Researcher: A tryptophan on a strand, among greasy and charged neighbours, marks this site on a bacterial DUF4304 domain-containing protein.

The target sequence is: MATSDFIQELKSLGYEPQEPAQNKVCFLYVVDAGKNRGKKVWLGFENLQDFPLNCPHGPHFKPIDDGWVNPSLGTHSSSFGTNWRHWSRPFNEWNRTKKTVKEYLAHIKNLLLRL

The starting nanobody is: QVQLQESGGGLVQAGGSLRLSCAASGNINSSNLMGWYRQAPGKERELVAGIYTERYTAYADSVKGRFTISRDNAKNTVYLQMNSLKPEDTAVYYCAVAGPGSTFRRGEIDYWGQGTQVTVSS

Structure prediction before any mutation:
């Protein structure tokens, strides 16, 4: 099941993924660069049924620490709930990657770096 | 639904120790956030300690180094070891539970215990 593969890859990278609802995965992430460096955030992903053929449609996020700097563009309300935002940034290069969770997280790290 | 049962409160002299326990039953698992709040008379309820995940915990500055939160997932029980107690630690201590992906912001807590009194005499 593609969602279970996504979860297993997160675990292999040392993260602690959770399933807050059916077809939803989240994990606590500590930002390592950019304006939010050092801050904790929940990252969320859904619609993983065809992973890794397709990557997620951008991360959902819910900041934990105060002082979080939001993206100025491209965030929307999130199916994950109140205080979550959906950062709908496509990863156009996905088909040129090894199509792993590691590659997808590198895309997210780039987005966070450019804030 | 989730039911919470606190235990371990009481009267202790300053410098002493207490261990609080909170057993959770019902629809709960290791992905739920669990923590302890306290409320002294005339003050607002405040976070004392909380467990987000096995790797990430939070402590109020006033208790850091003296209190340790821990969790037994097999028993769905959270503990608060309180050492070097001070009179200002006197409060009702509340167990708190929130859903996966939540925070310990007060408005995000789904379930509260009835509270257990901790009294630290000088």
């Amino acid at each position: 099941m593609a969602t279970s593969d996504f979860i297993q890859e997160l675990k292999s990278l040392g993260y602690e993924p959770q399933e807050p609802a059916q077809n939803k995965v989240c994990f606590l992430y500590v930002v390592d660069a950019g304006k939010n460096r050092g801050k904790k955030v929940w990252l969320g992903f859904e619609n993983l049924q065809d992973f890794p053929l397709n990557c997620p449609h951008g991360p959902h996020f819910k900041p934990i620490d105060d002082g979080w700097v939001n993206p100025s563009l491209g965030t929307h309300s999130s199916s994950f709930g109140t205080n979550w935002r959906h950062w709908s940034r496509p990863f156009n290069e996905w088909n040129r990657t090894k199509k792993t969770v590691k590659e997808y997280l590198a895309h997210i790290k780039n987005l966070l770096l450019r804030l | 639904q989730v039911q919470l049962q606190e235990s371990g409160g009481g009267l202790v002299q300053a410098g002493g120790s207490l261990r609080l326990s909170c057993a959770a039953s019902g629809n709960i698992n290791s992905s739920n956030l669990m923590g302890w709040y306290r409320q002294a008379p005339g003050k607002e309820r405040e976070l004392v300690a909380g467990i987000y995940t096995e790797r990430y915990t939070a402590y109020a500055d006033s208790v850091k180094g003296r209190f340790t939160i821990s969790r037994d997932n097999a028993k769905n029980t959270v503990y608060l070891q309180m050492n070097s107690l001070k009179p200002e630690d006197t409060a009702v201590y509340y167990c708190a539970v929130a859903g996966p992906g939540s925070t310990f912001r007060r408005g995000e807590i789904d379930y509260w215990g009835q509270g257990t009194q901790v009294t630290v005499s000088s």

Modeller: Every structure and outcome here is predicted, and none is measured. Numbering runs sequentially along each chain rather than by an antibody scheme.

Researcher: Would you expect the binder changes R55M, Y56G and S102N to destabilise the complex?

Modeller: Yes, it is likely much less stable. In the starting CDR2, R55 hydrogen-bonds to the backbone of target G14, and Y56 rests on target L28 and V30. In CDR3, the S102 backbone bonds to target W42. Glycine may leave that greasy patch uncovered, but the variant has no reliable pose to confirm this.

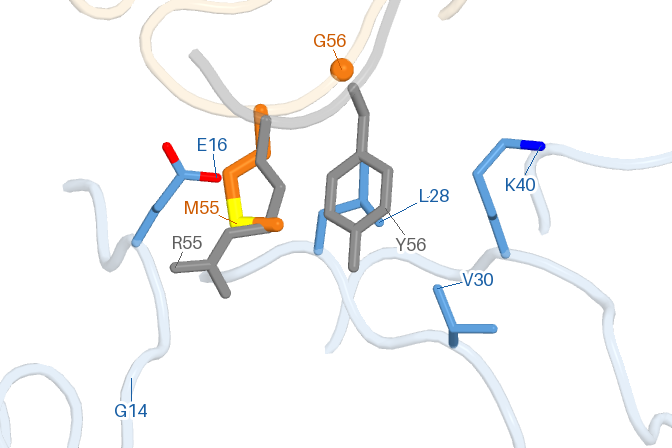
Y56G and R55M are laid onto the earlier pose near target G14, E16, L28 and V30, with old side chains gray, new ones orange and target residues blue. Only one of the repeated predictions is pictured each time, with dashes for its possible hydrogen bonds; some don't hold up in repeat predictions, and the text doesn't count them.

Researcher: Are S31F and G101F bad news for binding?

Modeller: Yes, very bad news in the prediction. S31 in CDR1 lies against target Q18, while the G101 backbone in CDR3 bonds to target W42 and K62. Rigid rings may crowd these spots, though their placement is uncertain.

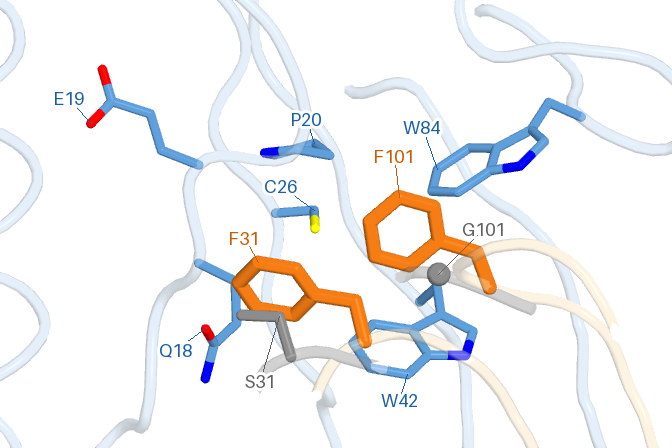
G101F and S31F appear with target Q18, P20, W42 and W84.

Researcher: Is the variant with Y56L and E108D better, worse or the same as the best design so far?

Modeller: Far worse for predicted binding. Leucine lacks the flat ring that covers target L28 and V30, and aspartate shortens the CDR3 side chain that forms a salt bridge with target K62. Each keeps the general chemistry but may lack the reach.

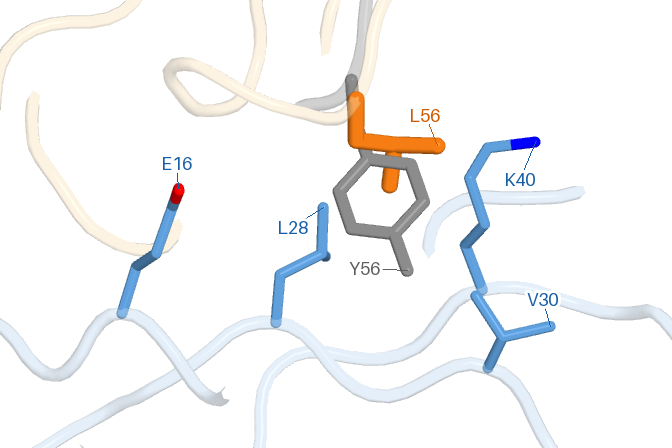
Y56L is shown beside target L28, V30 and K40.

Researcher: Do L33G and R55G make a weaker or stronger partner?

Modeller: Much weaker, as modelled, so the starting design stays. L33 in CDR1 only grazes target W42, while R55 meets target G14 and E16. Glycines remove those side chains and could loosen both loops.

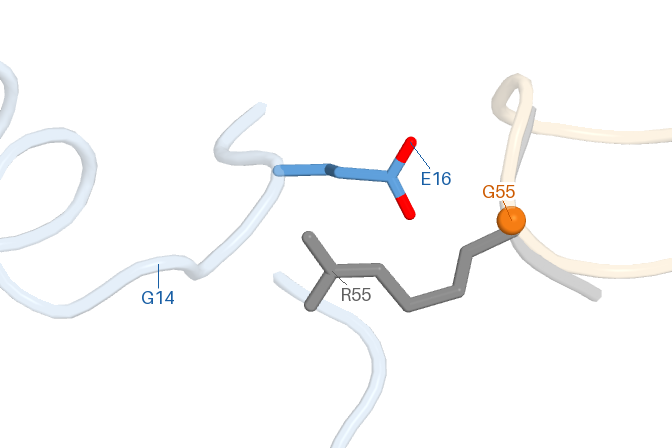
R55G is overlaid on the earlier pose beside target G14 and E16.

Researcher: Do A58E and G101I improve complementarity at the interface?

Modeller: Yes, predicted binding improves, and both changes carry forward. I101 keeps the backbone bond to target K62, gives up the one to W42, and nestles against Q18, P20, C26, W42 and W84. Filling this largely hydrophobic pocket plausibly explains the gain, since E58 in CDR2 replaces an alanine with no lasting contact and puts a like charge near target D65. Neither change is tested alone, however. Elsewhere, binder Y52 gains contact with target K40, and binder P100 leaves target P20.

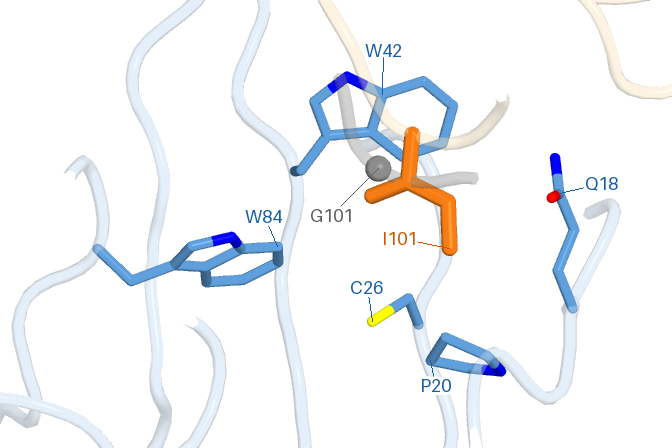
G101I is drawn among target Q18, P20, C26, W42 and W84.

Researcher: Would adding E54L, Y56E and R105L destabilise that complex?

Modeller: Yes, severe destabilisation is expected. In the best design so far, the E54 backbone bonds to target E16, Y56 covers target L28 and V30, and R105 in CDR3 bonds to the backbone of target I64. Leucine cannot supply arginine's side-chain bond, and glutamate probably suits the greasy patch poorly.

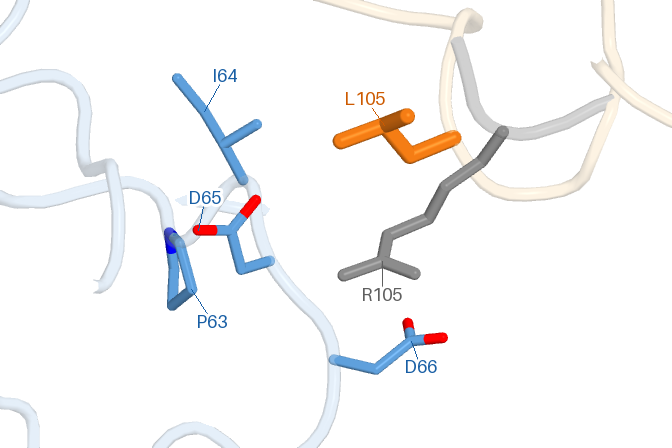
R105L is placed on the earlier pose near target P63, I64, D65 and D66.

Researcher: Do T53A and S102N spell bad news for binding?

Modeller: Yes, computed binding is far poorer. T53 in CDR2 hydrogen-bonds to target E16 and leans on L28, whereas alanine has no hydroxyl and less bulk. S102 bonds to target W42 through its backbone, so that contact does not explain any harm from asparagine.

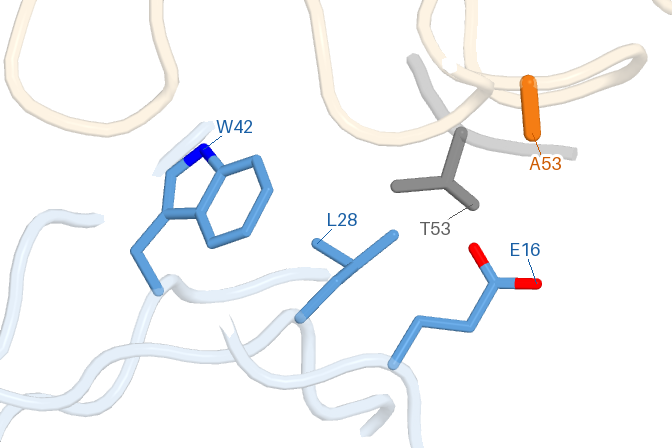
T53A appears beside target E16, L28 and W42.

Researcher: With P100I and S102Y, is binding better, worse or the same?

Modeller: Much worse, by prediction. P100 now just brushes target Q18, but its ring may shape CDR3, and tyrosine may be too large where S102 approaches target W42. Without a dependable pose, both ideas remain inferences.

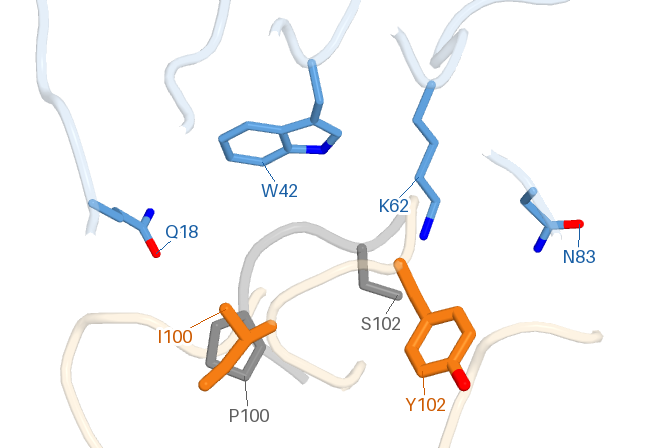
S102Y and P100I are superimposed on the earlier pose with target Q18, W42, K62 and N83.

Researcher: Is the variant with Y56D and R105Y a weaker or stronger partner?

Modeller: Far weaker, the prediction suggests. A short acid replaces the ring over target L28 and V30, where burying a charge would probably be costly. Tyrosine may also fail to reproduce the bond from R105 to the backbone of target I64.

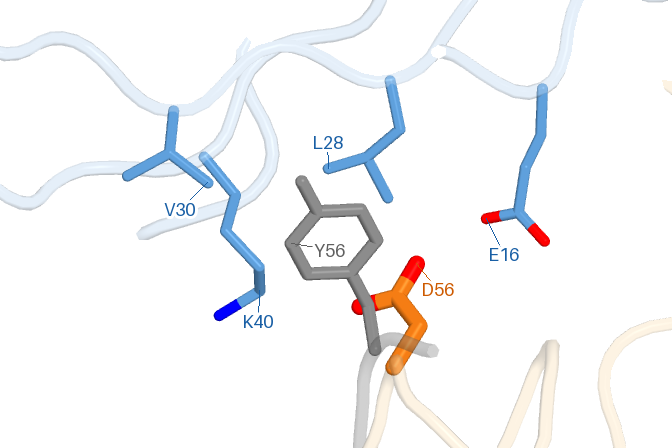
Y56D is set on the earlier pose near target L28, V30 and K40.

Researcher: Do Y52F, S102T and R105P improve the fit?

Modeller: No, modelled binding worsens sharply. Y52 in CDR2 sits against target L28, K40 and I64, and phenylalanine removes only its hydroxyl. Threonine adds a branch where S102 meets target W42, while proline removes the arginine that bonds to target I64 and may bend CDR3. Their effects cannot be separated.

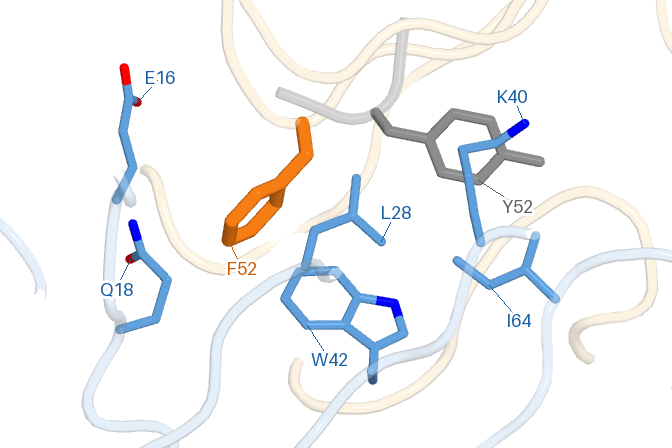
Y52F is shown with target L28, K40, W42 and I64.

Researcher: Would you expect N32Y, I101G and E108N to make the complex less stable?

Modeller: Yes, it is likely far less stable. N32 in CDR1 has no consistent target contact, so tyrosine's role is unclear. Glycine would empty the pocket by target W42 and W84, and neutral asparagine cannot keep the salt bridge to target K62.

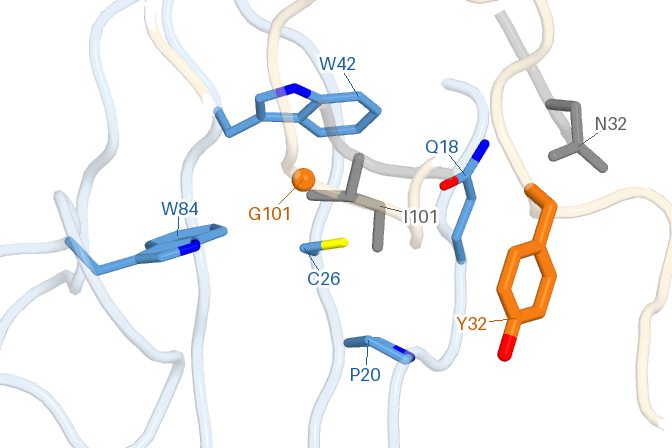
I101G and N32Y appear with target Q18, P20, C26, W42 and W84.

Researcher: Are I101F, S102T and R105S bad news?

Modeller: Yes, very bad for expected binding. Phenylalanine may fit the pocket by target W42 less well than isoleucine. Threonine could also disturb the neighbouring backbone bond to W42, and serine is probably too short to reach target I64 as R105 does.

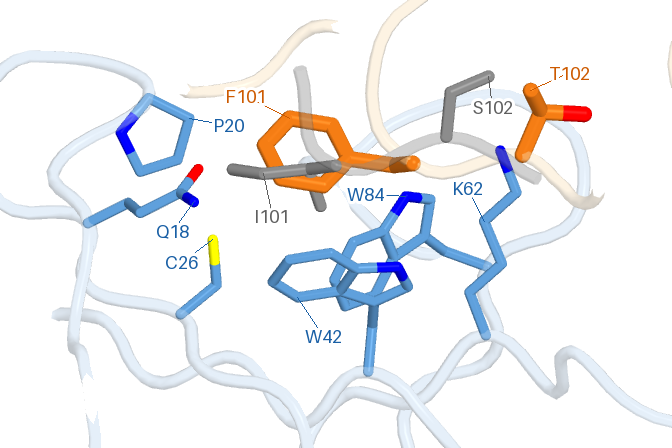
I101F and S102T are drawn beside target P20, W42, K62 and W84.

Researcher: How do Y56L and I101N compare with the best design so far: better, worse or the same?

Modeller: Far worse, as computed. Asparagine is near isoleucine in size, but its amide may find few bonding partners among target P20, C26, W42 and W84. The ring over target L28 and V30 also goes, so either change could be responsible.

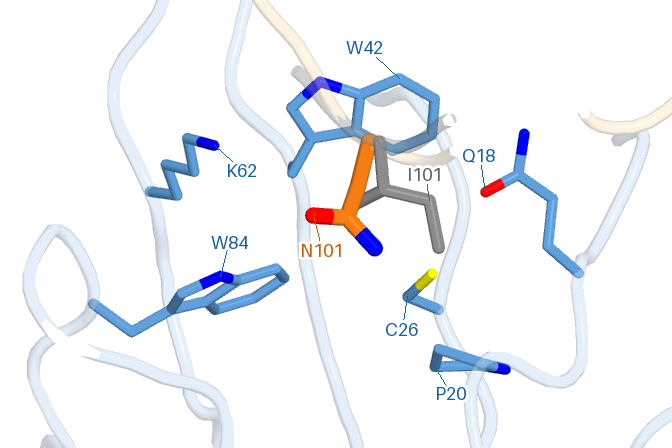
I101N is shown among target P20, C26, W42 and W84.

Researcher: Do S31N and E54R give a weaker or stronger partner?

Modeller: Stronger, it appears from the prediction, and both join the best design so far. N31 settles against target Q18, which S31 only skims by this stage. R54 keeps the backbone bond to target E16 and adds a salt bridge with it. Replacing an acid with a base beside E16 plausibly helps, as may the closer packing.

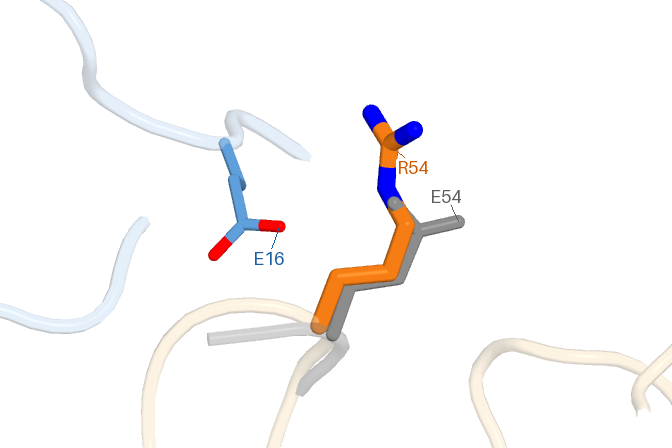
E54R is shown next to target E16.

Researcher: Do Y52P, R55M and E58D improve complementarity?

Modeller: No, predicted binding falls steeply, and they are left behind. Proline removes the ring against target L28, K40 and I64 and may distort CDR2. Methionine cannot make R55's bond to target G14, and aspartate retains the negative charge that E58 holds near target D65.

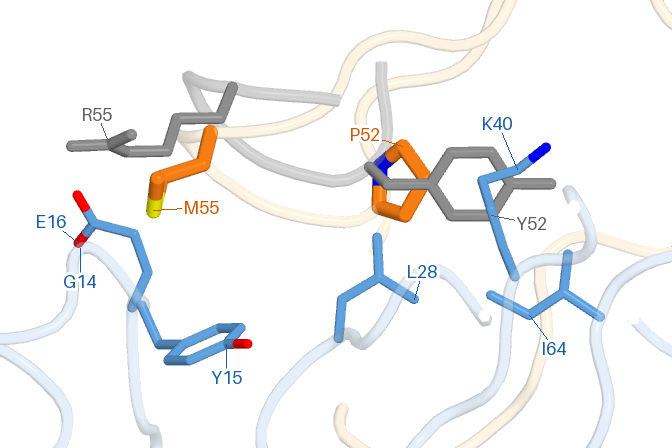
R55M and Y52P are laid over the earlier pose with target G14, E16, L28, K40 and I64.

Researcher: Would R54P, R55L and I101L destabilise the complex?

Modeller: No, it is likely stabilised, and all three are kept. P54 trades the backbone bond and salt bridge with target E16 for packing against it. L55 loses the bond to target G14 but still lies against E16 and gains a backbone bond to it, so neither arginine seems essential. L101 keeps the pocket contacts except target Q18, along with the bond to K62. Binder T53 now touches target W42, and binder R105 regains its starting salt bridge with target D66. Proline may steady CDR2 and leucine may seat CDR3 better, but no single change can take the credit.

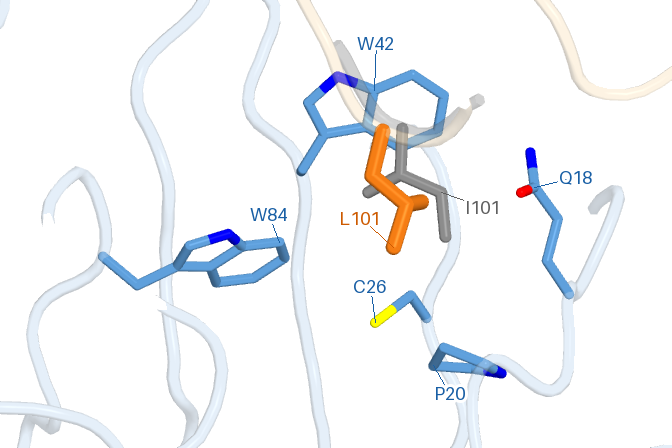
I101L appears among target Q18, P20, C26, W42 and W84.

Researcher: Which design is best overall?

Modeller: The one carrying S31N, E54P, R55L, A58E and G101L, which is predicted to bind far better than the start.

Its sequence is: QVQLQESGGGLVQAGGSLRLSCAASGNINSNNLMGWYRQAPGKERELVAGIYTPLYTEYADSVKGRFTISRDNAKNTVYLQMNSLKPEDTAVYYCAVAGPLSTFRRGEIDYWGQGTQVTVSS

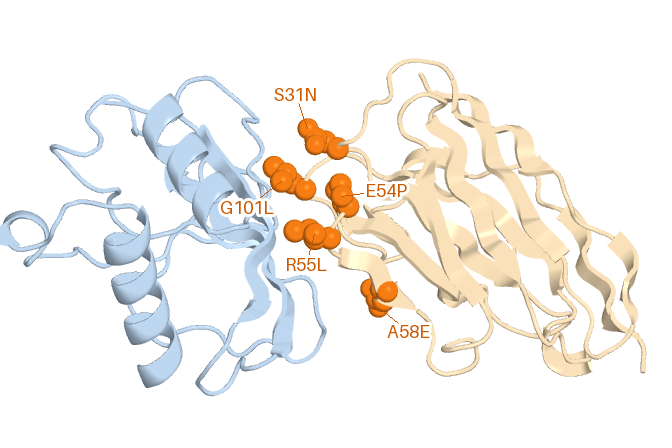
The whole final complex shows the target in pale blue and the binder in pale orange, with side chains that differ from the start as orange spheres.

Researcher: What does this target want from a binder?

Modeller: The predictions favor leucine or isoleucine at binder position 101, in the pocket formed by target P20, C26, W42 and W84. In CDR2, they favor tyrosines at 52 and 56 over the patch around target L28, with the T53 hydroxyl, P54 and L55 meeting target E16. Around that core, they favor N31 against target Q18, a small S102 by target W42, T103 against target I64, and the charges of R105 and E108 opposite target D66 and K62.

They disfavor variants with phenylalanine or asparagine at 101, larger residues at 102, or replacements for Y52, T53, Y56, R105 or E108, even conservative ones. Those variants all combine changes and lack a trustworthy pose, so each warning is firmer for the combination than for any one position.